# Shaping a minibinder for a putative pre-16S rRNA nuclease

The target is a putative pre-16S rRNA nuclease from Ktedonobacteria. Its binding site combines a helix near the carboxyl terminus, the basic loop preceding that helix, and a loop and strand from earlier in the chain. The binder has 69 residues and three helices.

Target sequence: MARLIALDVGEARIGVAVCDASGFLASPYVTISVTRNDQQTWTEIQRIIDETDAEGLVVGLPISLDGQIHTQGQRIQSFAERLRSHITIPLTFWDERLSTVEAQRLLMQRGQDEGERRHSRGGRQRGKKRRRGQEIDALAAAVILQDYLDHHGK

Starting binder: QSRRTREAARAWRRYLIEALPDMIRYLDENEDDDVDDDERRRAFDRIYEKAQRLLRRNHPSFAEFVFNQ

Co-folded model of the target and the binder:
């Protein structure tokens, strides 16, 4: 089984996950920042590919529950096609509808209970309370990769 | 062995998903500026370790194989 990495591509950050050499368990690996300089992003991804000895790259593709690919998904497709010419391994998309829905349900449930109180207090400096979502992005990539591995019927 | 491996992998996916709310809650509870990157990283490591402990408890042979590679 080939070692894989997965990307959760966002506008500001890309979460990266890797699986073990046998391809059974996905783990969060790192989050990289997206800058206006695409070349820096390609270089970082290739560096990760080299560091992990990855033989395949999985990119999560957000598809609406009705099967429609919205603007974010089209942006990710365009990003992946540009990335494909700058890396040394094959790239595959993976439909993350079920994994994303489960995660969103858990986040929505907790956010609804706590979000009202947080928003009611308003007035805190949101920039200073910036979430450090780097570990969350890599964890989301691990969920995507684990879902991919589960569907390969090992 | 293949079926048991698939069951453990599905459980692991579930444990990863369940870690997301805990990480979000940590960020919400620590909104001020005085939490440094090392403290945040250690807190996230503890949350991730909980997922690892669940896998070790419920699927010990699989956990030993994948975490000791």

All structures and outcomes here come from computed predictions, not from measurement.

## The binder's first helix and its neighbours

Variant 1 combines L27K and F62Q, and predicted binding deteriorates sharply from the starting design. Originally, binder Leu27 rests against target Arg132, and binder Phe62 against target Phe24. The variant cannot be placed reliably, so its contacts are unknown. Both mutations replace nonpolar packing groups, and lysine adds positive charge near a basic loop, so either could be responsible.

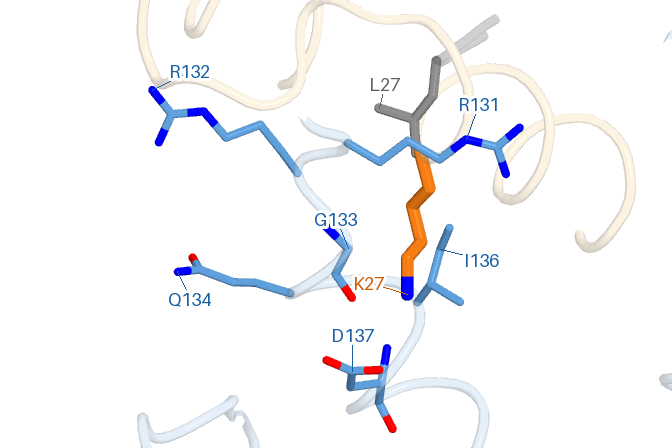
L27K is overlaid on the earlier pose near target Arg131, Arg132 and Ile136, with the old side chain gray, the new one orange and target residues blue. These views use one predicted model apiece and draw its polar contacts as dashes; the text follows the consensus of the predictions, so the two can differ.

Variant 2, with R13K and L27Y, gains predicted affinity and becomes the best design so far. Binder Lys13 keeps the salt bridge to target Asp147 but gives up arginine's links to Ser99 and Glu102. Binder Tyr27 extends beyond target Arg132 to Gly133, Glu135 and Ile136, and hydrogen bonds to Glu135. The ring's broader coverage may explain the gain, although neither mutation is tested alone.

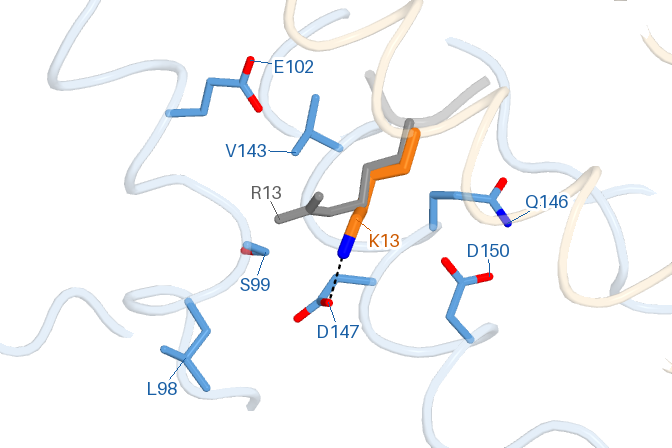
R13K is shown with target Ser99, Glu102, Gln146 and Asp147.

In variant 3, A19D and Y27Q make for a far worse predicted binder. Beforehand, binder Ala19 grazes target Leu139, while binder Tyr27 covers the start of the target helix. No dependable pose emerges afterwards. Placing a charge beside a leucine and removing an aromatic ring are both plausible costs.

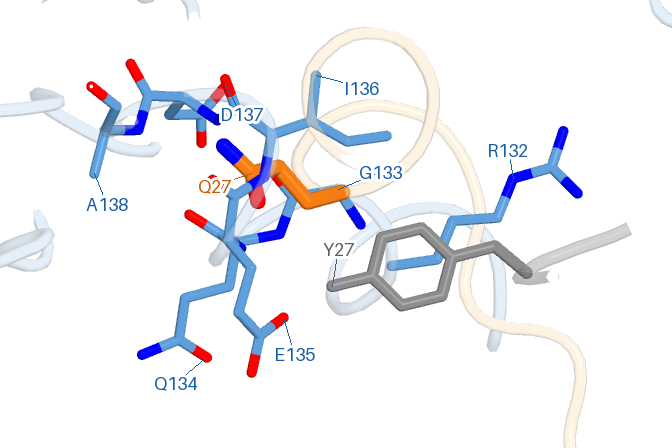
Y27Q is overlaid on the earlier pose near target Arg132, Gly133, Glu135 and Ile136.

Adding I24L and R40E in variant 4 is expected to make binding much weaker. Binder residue 24 stays against target Ile136 but trades Arg110 for Leu107. Binder Glu40 cannot form arginine's salt bridge with target Glu135 and may repel it. Binder Tyr27 also loses a hydrogen bond to target Glu135, and binder Asp28 its bridge to target Arg110. Charge repulsion or altered packing could underlie the loss.

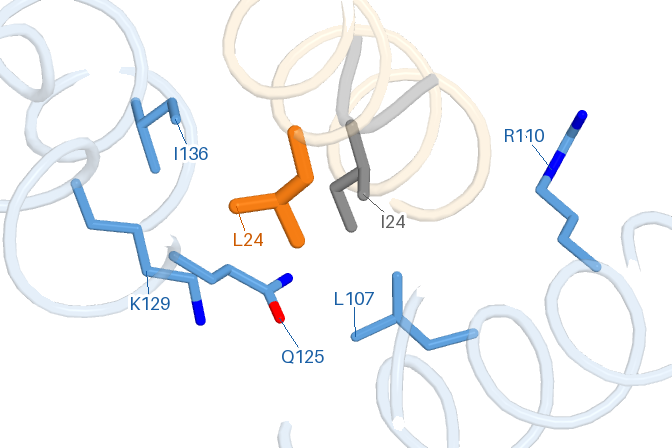
I24L is shown with target Leu107, Arg110 and Ile136.

Variant 5, carrying D32Y and Y48Q, is predicted to bind far worse, so variant 2 remains the best design so far. Binder Asp32 has no stable target partner, whereas binder Tyr48 hydrogen bonds to target Ser27 and lies against Pro28. Losing that tyrosine seems the likelier cause, but the paired mutations and an uncertain pose leave this unsettled.

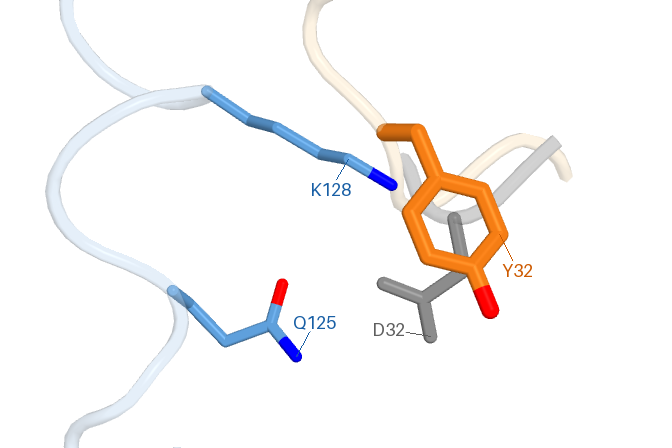
D32Y is overlaid on the earlier pose near target Gln125 and Lys128.

## The binder's amino terminus and the interface margins

Engineered into the best design so far, Q1P and A9M tighten predicted binding, and this variant 6 is carried forward. Binder Gln1 makes no lasting contact, but Pro1 meets target Phe24, Gly153 and Lys154. Where binder Ala9 only skims the surface, Met9 settles against target Phe24, Leu149 and Asp150. Added nonpolar packing probably helps, though the credit cannot be divided between the two.

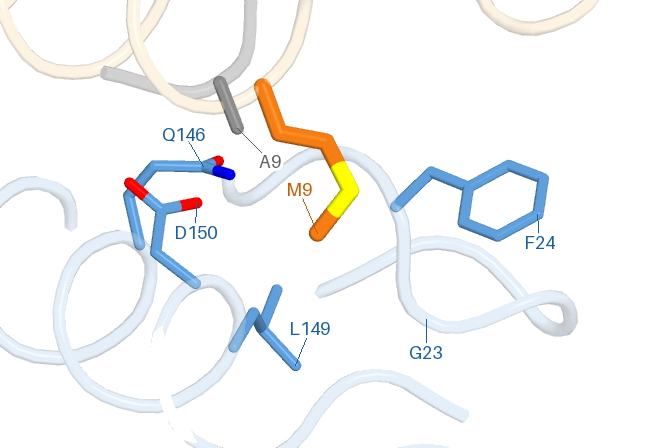
A9M is shown with target Phe24, Leu149 and Asp150.

Variant 7 introduces D45M and E49G, and predicted binding holds about steady, so neither is kept. Both positions lie in the binder's second helix and lack stable target contacts before and after. A new hydrophobic side chain presumably offers little when it has nothing to touch.

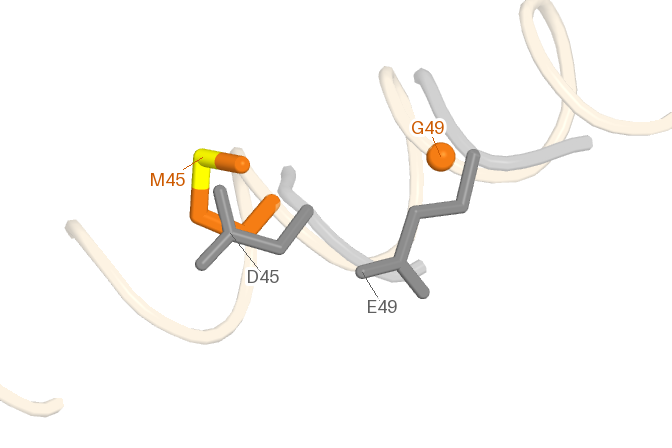
D45M and E49G are shown, with no target residue near enough to draw.

Variant 8, with P21D and E31A, gains predicted affinity and becomes the best design so far. Binder Asp21 loses proline's contact with target Leu106, and binder residue 31 only brushes the basic loop in either form, so these contacts do not explain the gain. Nearby, binder Leu20 picks up target Ile136, and binder Met23 picks up target Glu135 and Leu139, while binder Arg40 loses its salt bridge. Proline disrupts helical hydrogen bonding, so its removal may let the first helix seat better, although E31A could also contribute.

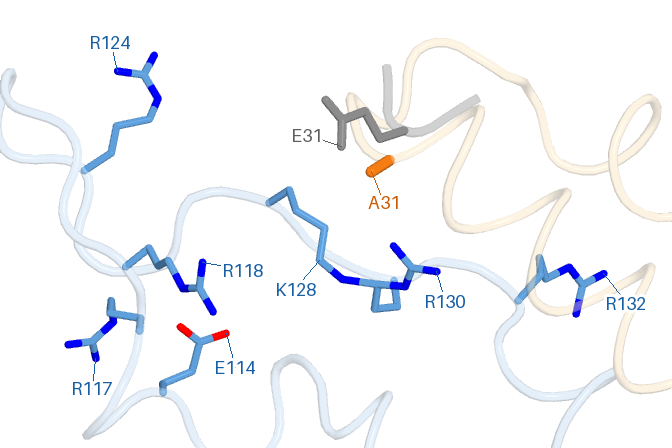
E31A is shown with target Arg124, Arg130 and Arg132.

In variant 9, D33E and D37N make for an essentially unchanged binder in the prediction, and are set aside. Binder residue 33 loses a glancing contact with target Arg131, and binder residue 37 stays off the interface. The bridge from binder Arg40 to target Glu135 returns without evident benefit.

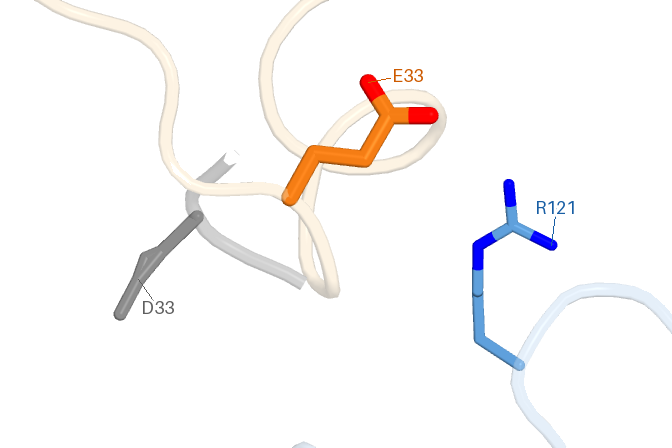
D33E is shown near target Arg121, with the earlier binder overlaid on the new pose.

## Around target Glu135 and Ile136

Adding Y27W and D28E in variant 10 is expected to make little difference to binding, and neither is retained. Binder Trp27 lacks tyrosine's hydrogen bond to target Glu135 but lies against Arg130, Arg132 and Ile136. Binder Glu28 loses aspartate's salt bridges to target Arg110 and Arg130. A large ring may matter more here than these polar links, unless the two mutations offset each other.

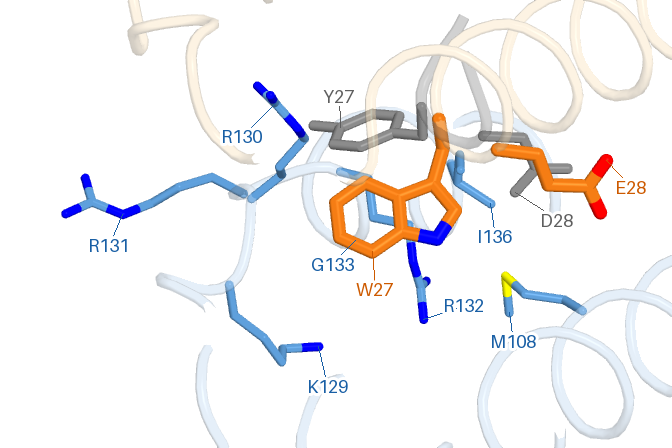
Y27W and D28E are shown with target Arg130, Arg132, Gly133 and Ile136.

Variant 11, carrying R4A and R40A, is predicted to bind about equally and is not adopted. Binder residue 4 has no regular partner in either form. Binder Arg40 sits near the like charge of target Arg131, while Ala40 just reaches target Glu135. Neither binder arginine appears necessary in this design.

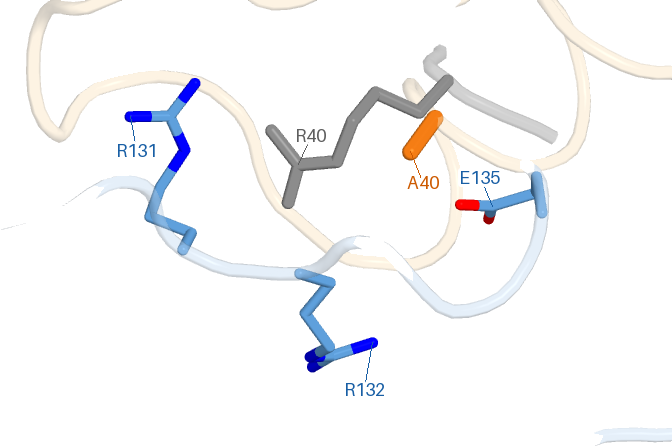
R40A is shown with target Arg131, Arg132 and Glu135.

Built into the best design so far as variant 12, L20I and L55V roughly preserve predicted binding and are not kept. Binder Ile20 holds target Leu139 but releases Ile136, and binder Val55 loses a faint contact with target Leu25. New packing by binder Ala19 on target Leu139, and by binder Phe62 on target Leu25, may compensate.

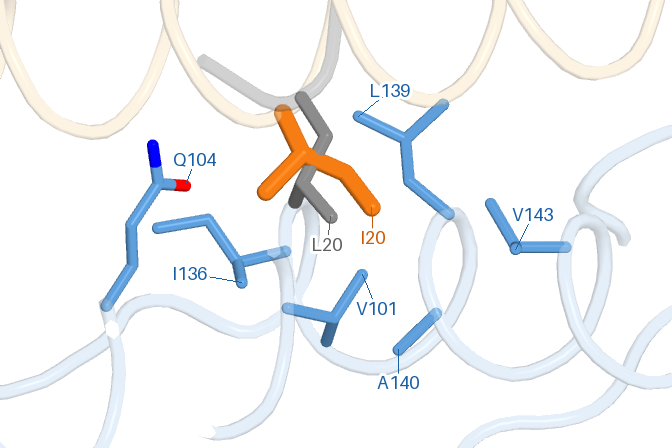
L20I is shown with target Ile136, Leu139 and Val143.

Variant 13 pairs R40Y with F67M, and computed binding stays about level, leaving the best design so far in place. Binder Tyr40 removes a positive charge near target Arg131 but hardly engages Glu135. Binder Met67 loses phenylalanine's contact with target Leu25, perhaps tolerably because binder Trp12 and Val66 also cover it.

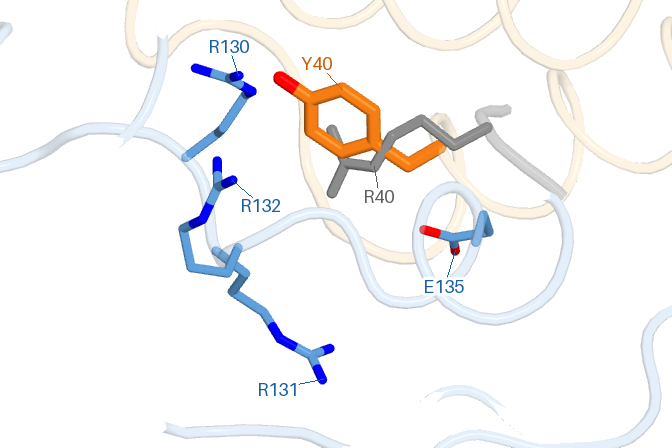
R40Y is shown with target Arg131, Arg132 and Glu135.

Variant 14, with A31V and R40K, keeps about the same predicted affinity and is set aside. The light contact of binder residue 31 shifts from target Arg130 to Arg131, and binder Lys40 remains near that same Arg131. With charge conserved and little packing added, the interface chemistry scarcely changes.

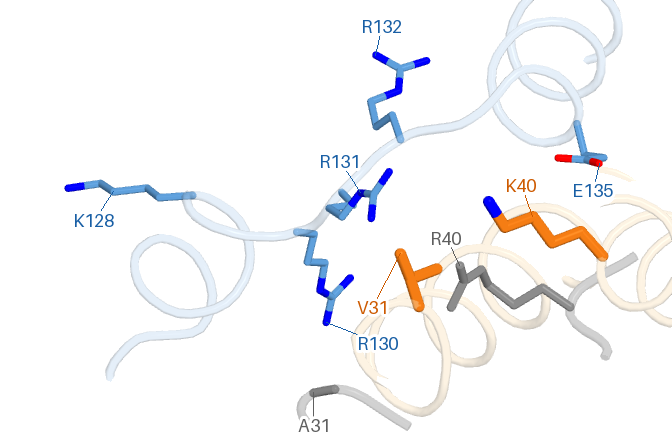
R40K and A31V are shown with target Arg130, Arg131 and Glu135.

## Around target Phe24 and Leu25

In variant 15, R10K and F67W make for a binder of similar predicted strength, and are not carried forward. Binder Lys10 grazes target Asp150 as arginine does, and binder Trp67 takes over phenylalanine's contact with target Leu25. Both conservative replacements appear to fill the existing roles.

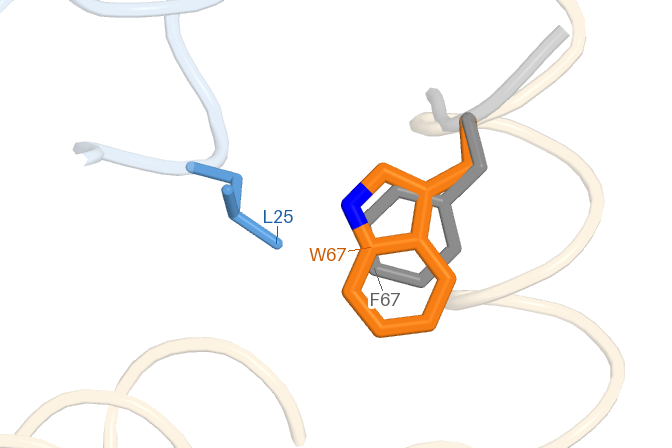
F67W is shown with target Leu25.

Adding P1T and D28A in variant 16 is expected to leave binding much the same, and neither is kept. Binder Thr1 exchanges proline's packing against target Phe24 and Gly153 for a hydrogen bond to the backbone of target Lys154. Binder Ala28 gives up the bridges to target Arg110 and Arg130, again suggesting that they are dispensable.

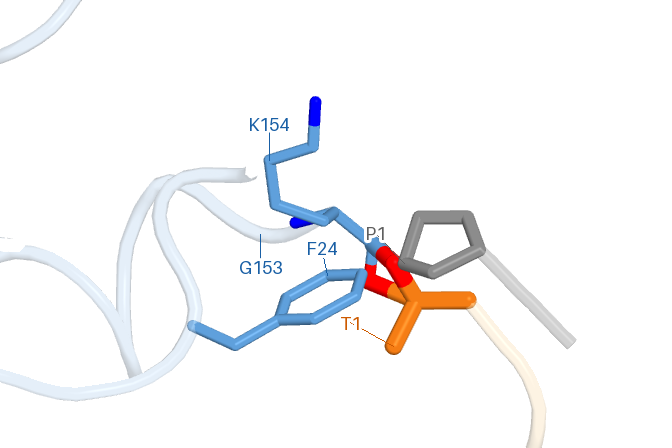
P1T is shown with target Phe24, Gly153 and Lys154.

## The interface as a whole

The best design overall is variant 8, which carries Q1P, A9M, R13K, P21D, L27Y and E31A. It is predicted to bind far better than the starting design, and its interface is modelled with confidence.

Final binder: PSRRTREAMRAWKRYLIEALDDMIRYYDENADDDVDDDERRRAFDRIYEKAQRLLRRNHPSFAEFVFNQ

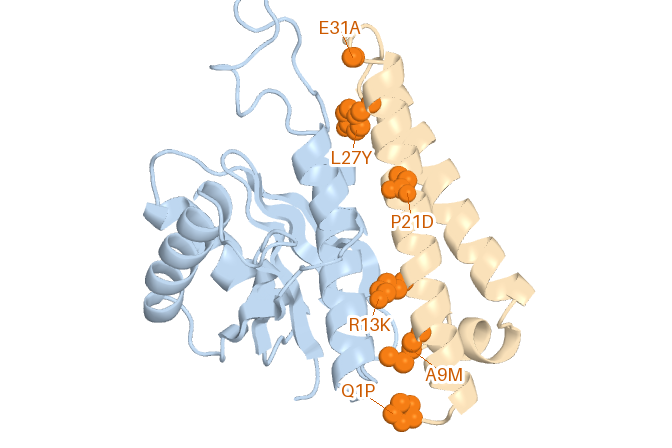
The final complex shows the target in pale blue and the binder in pale orange, with side chains that differ from the start as orange spheres.

The predictions favor broad nonpolar coverage of two target surfaces. Along the target helix, binder Leu16, Ile17, Leu20, Met23 and Ile24 cover target Ile136, Leu139, Ala142 and Val143. This stripe is flanked by binder Lys13, paired with target Asp147, and by a large aromatic side chain, tyrosine or tryptophan, at binder position 27. Around target Phe24, Leu25 and Pro28, the favored side chains are hydrophobic and mostly bulky: binder Met9, Trp12, Phe44, Tyr48, Phe62, Phe65 and Val66.

The predictions disfavor lysine or glutamine at binder position 27, glutamine at 48 or 62, acidic residues at 19 or 40, leucine at 24 and possibly proline at 21, although each warning rests on paired mutations. Salt bridges from binder positions 28 and 40 appear optional, so the predictions give priority to extending and preserving the packed surface.